# Mutational analysis of a nanobody interface with a proteic killer suppression protein

The target was a bacterial proteic killer suppression protein, or possibly one domain of it: MEIRFRHRKLANTVNSADLLERRYGPRIARAIRARLAILAAAANLADVPSTPPVRCHQLRADRDEQYAVDLVHPHRLVFEPDDDPIPRLPDGGIDRTRVTAIVVADILDYH

The starting binder was a nanobody (VHH): QVQLQESGGGLVQAGGSLRLSCAASGNTDSINMIGWYRQAPGKEREFVAAIFLTFITKYADSVKGRFTISRDNAKNTVYLQMNSLKPEDTAVYYCASGRRKYWGQGTQVTVSS

The two are predicted to dock like this:
Amino acid sequence: MEIRFRHRKLANTVNSADLLERRYGPRIARAIRARLAILAAAANLADVPSTPPVRCHQLRADRDEQYAVDLVHPHRLVFEPDDDPIPRLPDGGIDRTRVTAIVVADILDYH
Amino acid sequence: QVQLQESGGGLVQAGGSLRLSCAASGNTDSINMIGWYRQAPGKEREFVAAIFLTFITKYADSVKGRFTISRDNAKNTVYLQMNSLKPEDTAVYYCASGRRKYWGQGTQVTVSS
Repeated sequence: MEIRFRHRKLANTVNSADLLERRYGPRIARAIRARLAILAAAANLADVPSTPPVRCHQLRADRDEQYAVDLVHPHRLVFEPDDDPIPRLPDGGIDRTRVTAIVVADILDYH
Repeated sequence: QVQLQESGGGLVQAGGSLRLSCAASGNTDSINMIGWYRQAPGKEREFVAAIFLTFITKYADSVKGRFTISRDNAKNTVYLQMNSLKPEDTAVYYCASGRRKYWGQGTQVTVSS
């Protein structure tokens, strides 16, 4: 998929191996890079694994229509569809098979 | 708005090497994927290689092992190192960014036998 970052600071951090490793440590930094490679290689959002270790899933509540993939617990990489218009199923849900672009919103630390 | 400028094309003998550059300028803050495409006379434009960030690369099967894409974020420049060039690599090479929304003007690569 096509990927962009919502925030320049996050993009700059991910692009620097030293900065990424200093920010998150070597294990989480490797996971961030590995997940971004999986997302970039996927043809659409439905092709992103929903099984461990990636465990792509839709978020709820205040992050409705956002998705996450697991990094190293408790960290997750959060993103959303960037297609315009967002592809929809008849019931109004996101059609993941037609999502071909995403924007990375955040890397979160859930406890 | 992003502007892309290719350079480094030219005439080279088969088996030779060239290095193409794609310089990006303008509002590049959200542009994270840059790709190379080529168009030979009478053919459709085809994918060659792409780089996401500095470390995620993809290649067309026809160029794997011969071409290497790289990126220097400090210079906002993407490079295509082309080794073991063949006459069938002759084309105008374009760099593209965003969902191929922004294109350079192209640079001619000619590989003679």

The target site comprised a strand (Glu2 to Phe5), helical surfaces bearing Arg8, Val14, Asn15, Arg33, Leu36, Ala37 and Ala40, and a patch around Asp82 and Ala101. Initially, the binder's CDR1 reached Arg8, CDR2 covered the largely hydrophobic surface of strand and helices, and CDR3 met Glu2, Asp82 and Ala101. Numbering is sequential along each chain and follows no antibody scheme.

All structures and outcomes were computational predictions, not laboratory measurements. Each variant was compared with its parent, the best design up to that point.

## 1. p.Ile31Ser and p.Leu53Gly

Binder Ile31 had no persistent contact with the target, whereas Leu53 lay against target Phe5 and Asn15. With both mutated, predicted binding was weaker, and the parent was kept. The variant could not be placed reliably. Loss of the leucine's packing was a plausible cause, although the mutations were not tested separately.

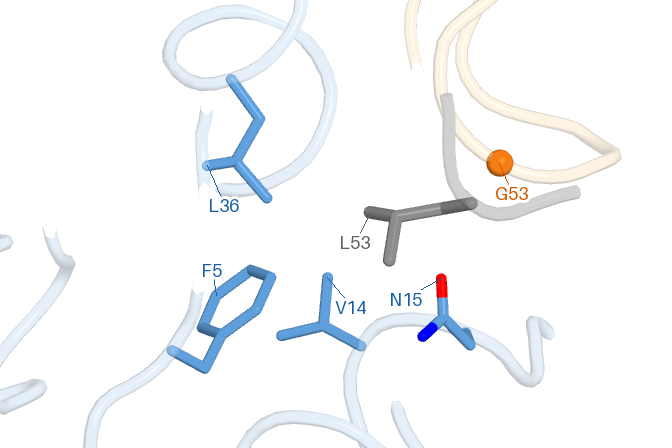
Mutation p.Leu53Gly, with the old side chain in gray, the new residue in orange, and target Phe5, Val14, Asn15 and Leu36 in blue. Here and below, any dashes link polar atoms that lie close in one sampled model; some don't hold up in repeat predictions, and the text doesn't count them.

## 2. p.Ser30Gly and p.Ile56Val

Binder Ser30 grazed target Arg4, and Ile56 rested on target Leu36 and Ala37. Predicted binding improved, and this variant became the parent. Gly30 remained peripheral, Val56 kept the Ala37 contact, and binder Phe55 now reached Leu36. The smaller valine may have let CDR2 settle more closely, but added flexibility at Gly30 could also have contributed.

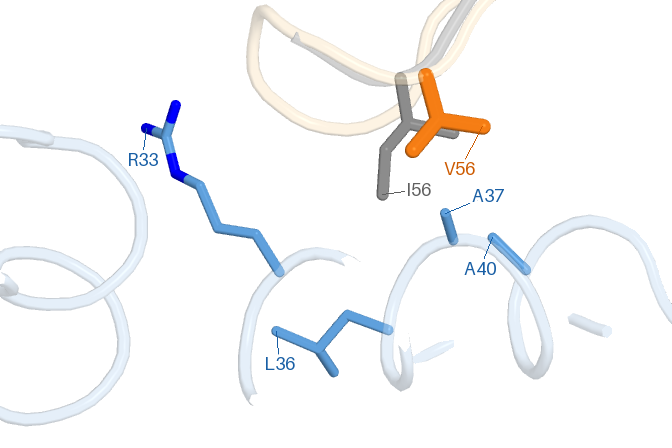
Mutation p.Ile56Val beside target Arg33, Leu36, Ala37 and Ala40.

## 3. p.Asn32Asp

In CDR1, Asn32 was hydrogen-bonded to the backbone of target Ile3. Aspartate left predicted binding essentially unchanged and was not adopted. Asp32 lay against target Arg4, bonded to the Phe5 backbone and formed a salt bridge with Arg8, while binder Asp29 lost its own bridge to that arginine. Gains and losses apparently cancelled.

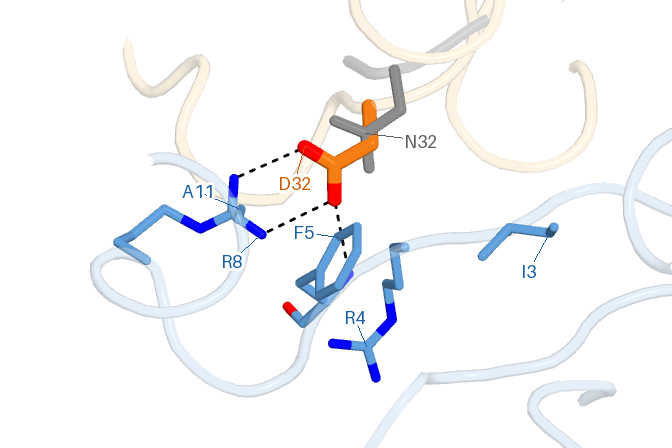
Mutation p.Asn32Asp with target Ile3, Arg4, Phe5, Arg8 and Ala11.

## 4. p.Asp29Phe

This mutation removed the salt bridge between binder Asp29 and target Arg8. Predicted binding stayed about the same, so the parent stood. Phe29 rested against Arg8, and binder framework residue Asn73 gained a hydrogen bond to target Asn15. The charge at position 29 thus seemed replaceable.

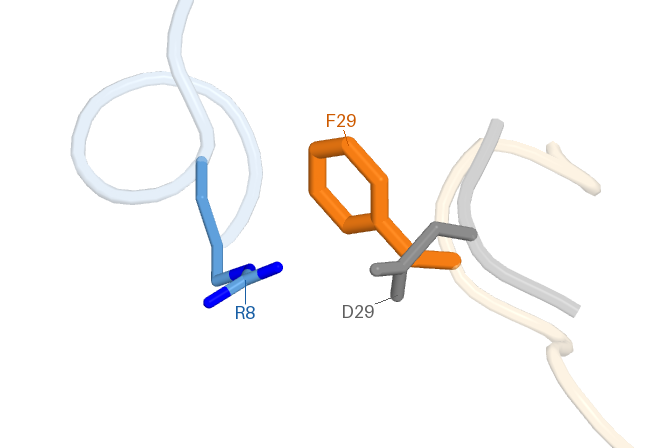
Mutation p.Asp29Phe next to target Arg8.

## 5. p.Gly98Asp

Gly98 in CDR3 made only glancing contact with target Glu2. With aspartate there, predicted binding was much weaker, and the variant was discarded. No dependable model of the complex emerged. A carboxylate near Glu2 would probably be repelled, and any side chain might crowd this position.

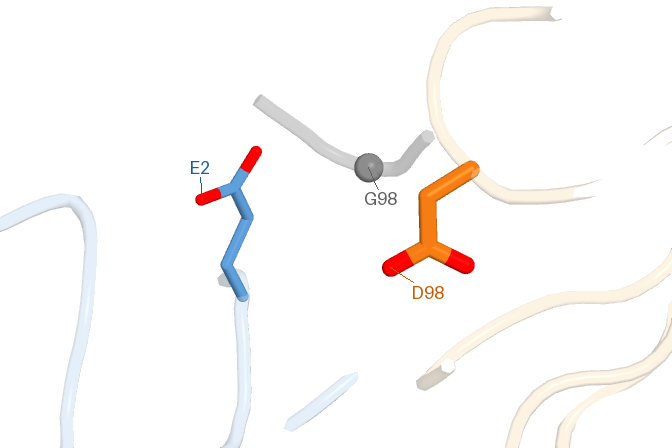
Mutation p.Gly98Asp near target Glu2.

## 6. p.Gly30Ile and p.Phe52Tyr

Binder Gly30 lay at the edge of target Arg4, while Phe52 sat among target Ile3, Phe5 and Ala40. The pair greatly reduced predicted binding and was dropped. The binder's placement became uncertain. Burying a tyrosine hydroxyl in a nonpolar pocket may have been costly, though isoleucine could also have strained CDR1.

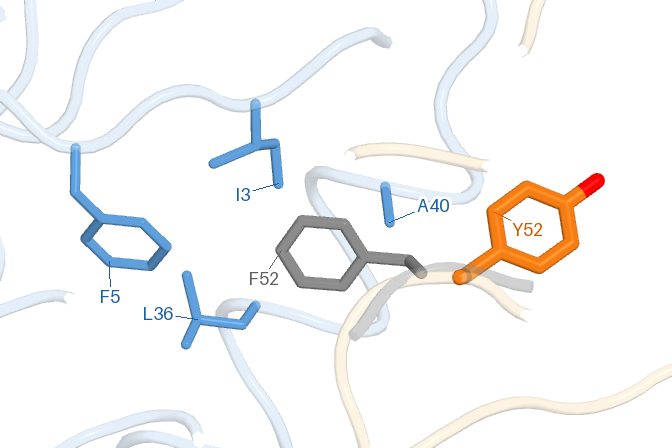
Mutation p.Phe52Tyr among target Ile3, Phe5, Leu36 and Ala40.

## 7. p.Asn32Leu and p.Phe52Ile

Binder Asn32 bonded to the target Ile3 backbone, and Phe52 contacted target Ile3, Phe5 and Ala40. Predicted binding was reduced, leaving the parent in place. Leu32 packed against target Arg4, Phe5 and Ala11 without a hydrogen bond, and Ile52 no longer reached Phe5. Either the missing polar anchor or the β-branched shape of isoleucine could have been responsible.

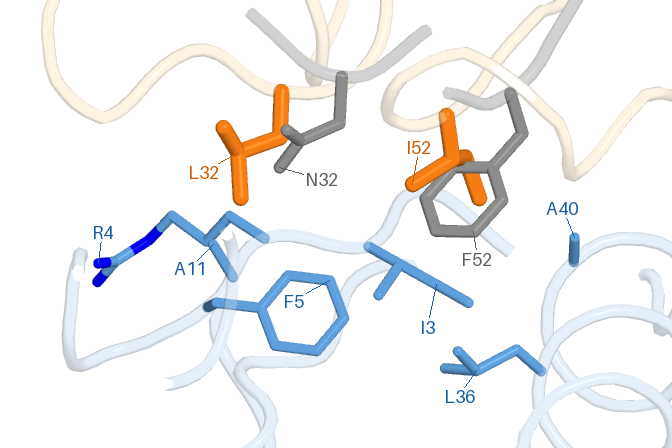
Mutations p.Phe52Ile and p.Asn32Leu with target Ile3, Arg4, Phe5, Ala11, Leu36 and Ala40.

## 8. p.Leu53Phe and p.Thr54Leu

In CDR2, Leu53 touched target Phe5 and Asn15, and Thr54 was hydrogen-bonded to Asn15. Enlarging both made predicted binding far weaker, and neither mutation was kept. No convincing bound arrangement was found. The extra bulk may not have fitted, and leucine could not replace the threonine hydroxyl.

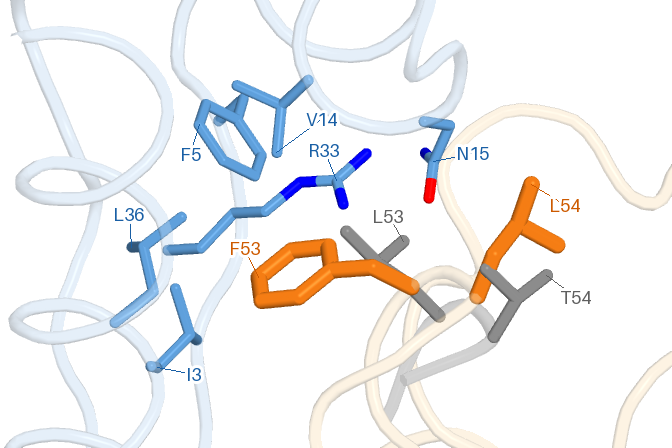
Mutations p.Leu53Phe and p.Thr54Leu near target Phe5, Val14, Asn15 and Leu36.

## 9. p.Phe52Leu

The ring of binder Phe52, lying against target Ile3, Phe5 and Ala40, was exchanged for an aliphatic side chain. Predicted binding was stronger, and the mutation was carried forward. Leu52 contacted target Ile3 and Leu36, binder Leu53 reached target Val14, and binder Asn32 moved its hydrogen bond from the Ile3 backbone to that of Phe5. Leucine probably fitted the pocket while allowing its neighbours to seat better.

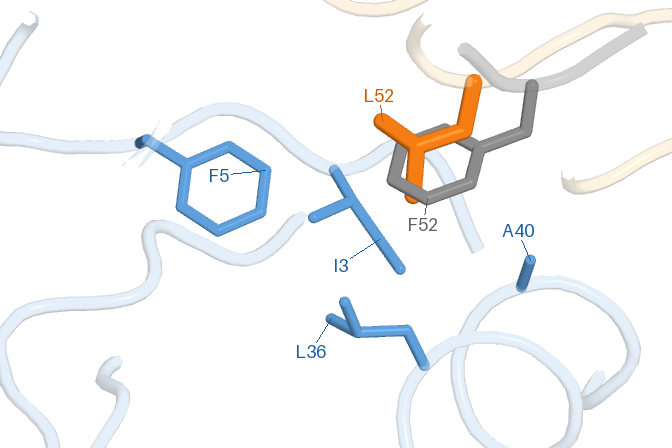
Mutation p.Phe52Leu among target Ile3, Phe5, Leu36 and Ala40.

## 10. p.Leu53Asn and p.Val56Tyr

Binder Leu53 now covered target Phe5, Val14 and Asn15, and Val56 met target Leu36 and Ala37. Predicted binding was sharply reduced by the two mutations, so the parent was retained. The variant's contacts could not be trusted. A polar amide on a hydrophobic surface, a large ring against the helix, or both may have been at fault.

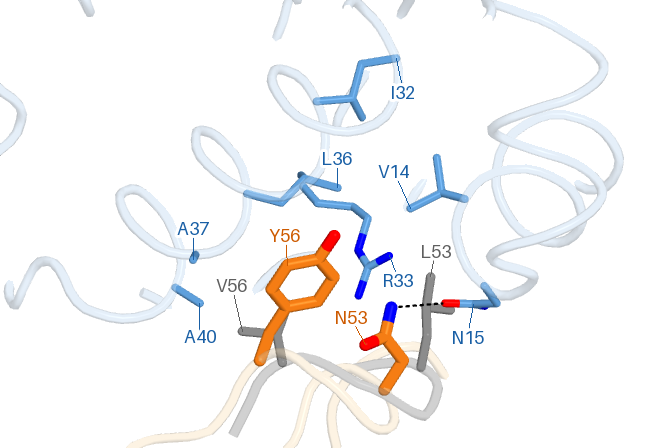
Mutations p.Val56Tyr and p.Leu53Asn near target Val14, Asn15, Leu36 and Ala37.

## 11. p.Val56Ala

Binder Val56, resting on target Leu36 and Ala37, was shortened to alanine. This alone made predicted binding much weaker, and valine was kept. The binder had no well-defined position on the target, presumably because a methyl group was too small to maintain packing against the helix.

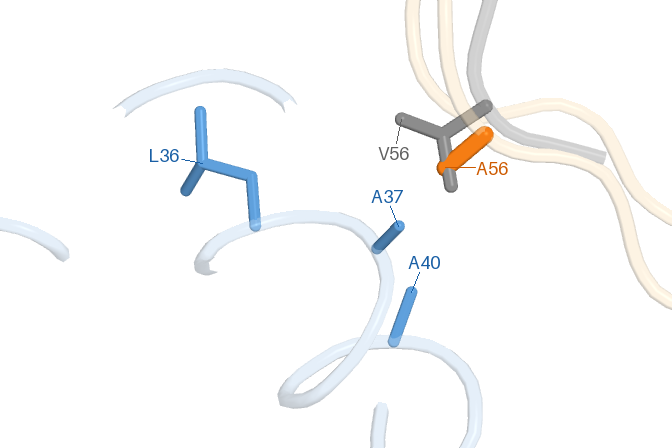
Mutation p.Val56Ala beside target Leu36, Ala37 and Ala40.

## 12. p.Asp29Ser and p.Arg99Ile

Binder Asp29 paired with target Arg8. Binder Arg99 contacted target Glu2 and Ala101 and held Asp82 through a salt bridge and a hydrogen bond to its backbone. The variant had weaker predicted binding and was set aside. Ser29 hydrogen-bonded to Arg8, while Ile99 preserved the packing and the backbone bond to Glu2 but lost the polar links to Asp82. That loss seemed the likelier cause, since variant 4 had tolerated removal of Asp29.

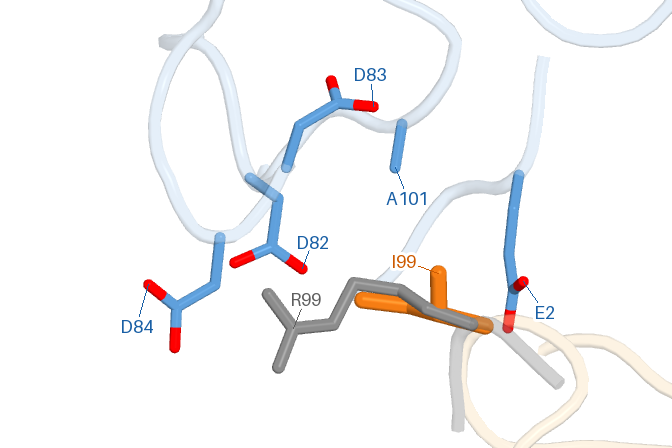
Mutation p.Arg99Ile with target Glu2, Asp82, Asp83, Asp84 and Ala101.

## 13. p.Asp29Leu and p.Leu52Tyr

In the parent, Asp29 bridged to target Arg8, and Leu52 lay against target Ile3 and Leu36. Predicted binding was greatly reduced, and the parent remained. The complex could not be modelled with confidence. Together with variant 6, this suggested that tyrosine suited the pocket poorly, although it was never introduced alone.

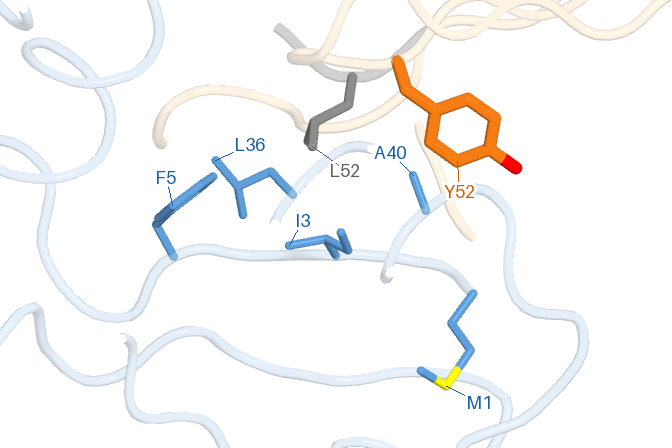
Mutation p.Leu52Tyr among target Met1, Ile3, Phe5, Leu36 and Ala40.

## 14. p.Thr54Val and p.Arg100Tyr

Binder Thr54 bonded to target Asn15 through both backbone and side chain, while binder Arg100 skimmed target Glu2 and Thr100. Weaker predicted binding followed, and the pair was not retained. Val54 kept the packing and backbone bond but lacked the hydroxyl's bond. Tyr100 found no lasting contact, and binder Gly98 and Arg99 lost their backbone bonds to Glu2. Disruption in either loop could have explained the result.

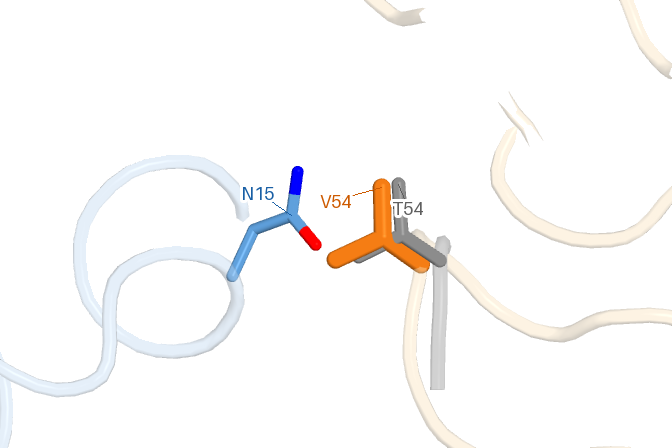
Mutation p.Thr54Val next to target Asn15.

## 15. p.Asp29Ser and p.Leu52Pro

These mutations replaced binder Asp29, the partner of target Arg8, and Leu52, which met target Ile3 and Leu36. Predicted binding was far weaker, and the variant was abandoned. No reliable pose was obtained. Because Ser29 had been compatible with a defined complex in variant 12, distortion of CDR2 by proline was the more probable cause.

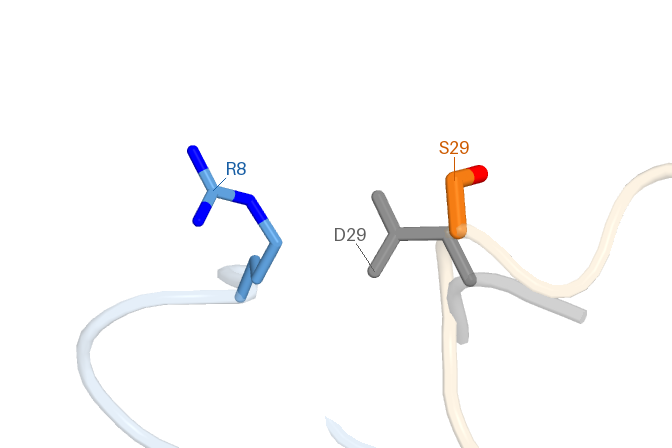
Mutation p.Asp29Ser near target Arg8, with the variant superimposed on the parent's pose.

## 16. p.Phe55Glu

Phe55 in CDR2 lay against target Val14 and Arg33. Glutamate reduced predicted binding severely and was rejected. Despite the nearby arginine, no credible complex resulted. Placing a charge beside the hydrophobic centre of the interface may have carried a high desolvation cost.

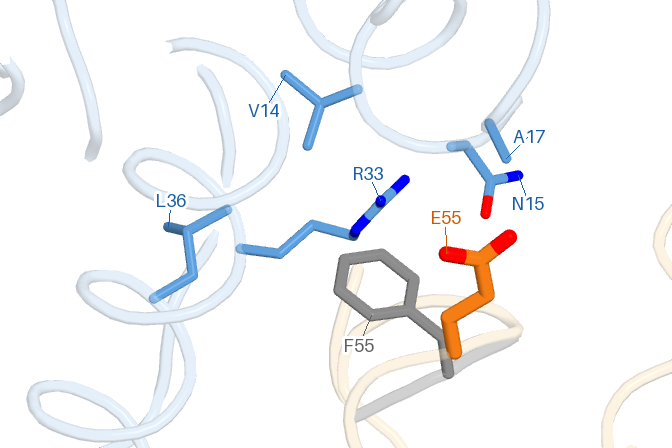
Mutation p.Phe55Glu with target Val14, Asn15, Ala17, Arg33 and Leu36.

## 17. p.Asn32Asp and p.Phe55Thr

Binder Asn32 touched target Arg4 and Phe5 and bonded to the Phe5 backbone, while Phe55 covered target Val14 and Arg33. Predicted binding improved, and both mutations were kept. Asp32 preserved the asparagine's contacts and took over the Arg8 salt bridge from binder Asp29. Thr55 only brushed target Val14 and Asn15, but binder Leu52 gained target Phe5, and binder Lys58 bonded to the target Ala40 backbone.

The ring at position 55 was therefore dispensable here. Since Asp32 had been neutral in variant 3, the gain may have come from threonine letting CDR2 shift, or from aspartate acting differently alongside Leu52.

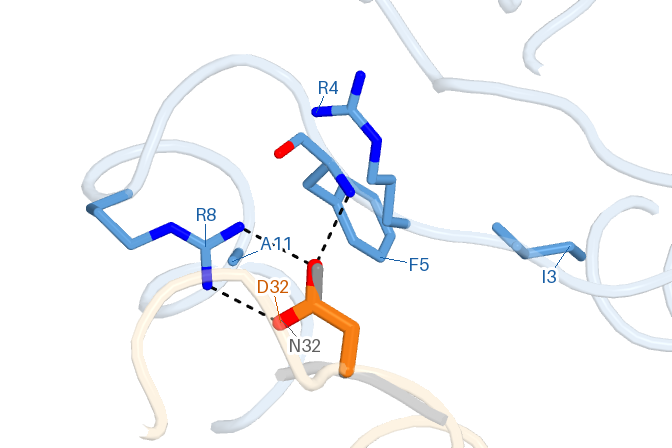
Mutation p.Asn32Asp beside target Ile3, Arg4, Phe5, Arg8 and Ala11.

## The final design and the target's preferences

Variant 17 was the best design overall: QVQLQESGGGLVQAGGSLRLSCAASGNTDGIDMIGWYRQAPGKEREFVAAILLTTVTKYADSVKGRFTISRDNAKNTVYLQMNSLKPEDTAVYYCASGRRKYWGQGTQVTVSS

It carried p.Ser30Gly, p.Asn32Asp, p.Phe52Leu, p.Phe55Thr and p.Ile56Val. Its predicted binding was much stronger than that of the starting nanobody, and its interface was modelled with confidence.

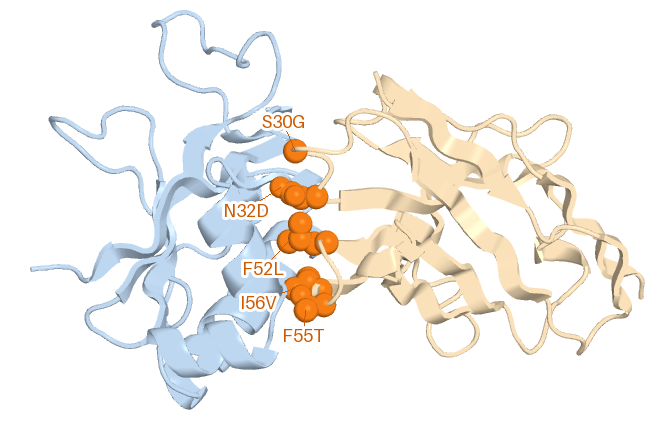
The final complex, with the target in pale blue, the binder in pale orange and side chains differing from the start as orange spheres.

The predictions favored a CDR2 core of medium-sized aliphatic side chains: Leu52 against target Ile3, Phe5 and Leu36, Leu53 against target Phe5, Ala11, Val14 and Asn15, and Val56 against target Leu36 and Ala37. Around this core they favored polar anchors. Binder Asp32 engaged target Arg8 and the Phe5 backbone, Thr54 offered a hydroxyl to target Asn15, and Gly98 and Arg99 made backbone bonds to target Glu2, with the arginine also pairing with target Asp82. Binder position 29 tolerated loss of its charge, and position 55 accepted a small neutral residue.

The clearest binder changes to avoid were glutamate at 55, alanine at 56 and aspartate at 98, each of which alone greatly weakened predicted binding. On the less certain evidence of paired mutations, the predictions also disfavored tyrosine, proline or isoleucine at 52, glycine, asparagine or phenylalanine at 53, tyrosine at 56, and nonpolar replacements for Asn32, Thr54 or Arg99.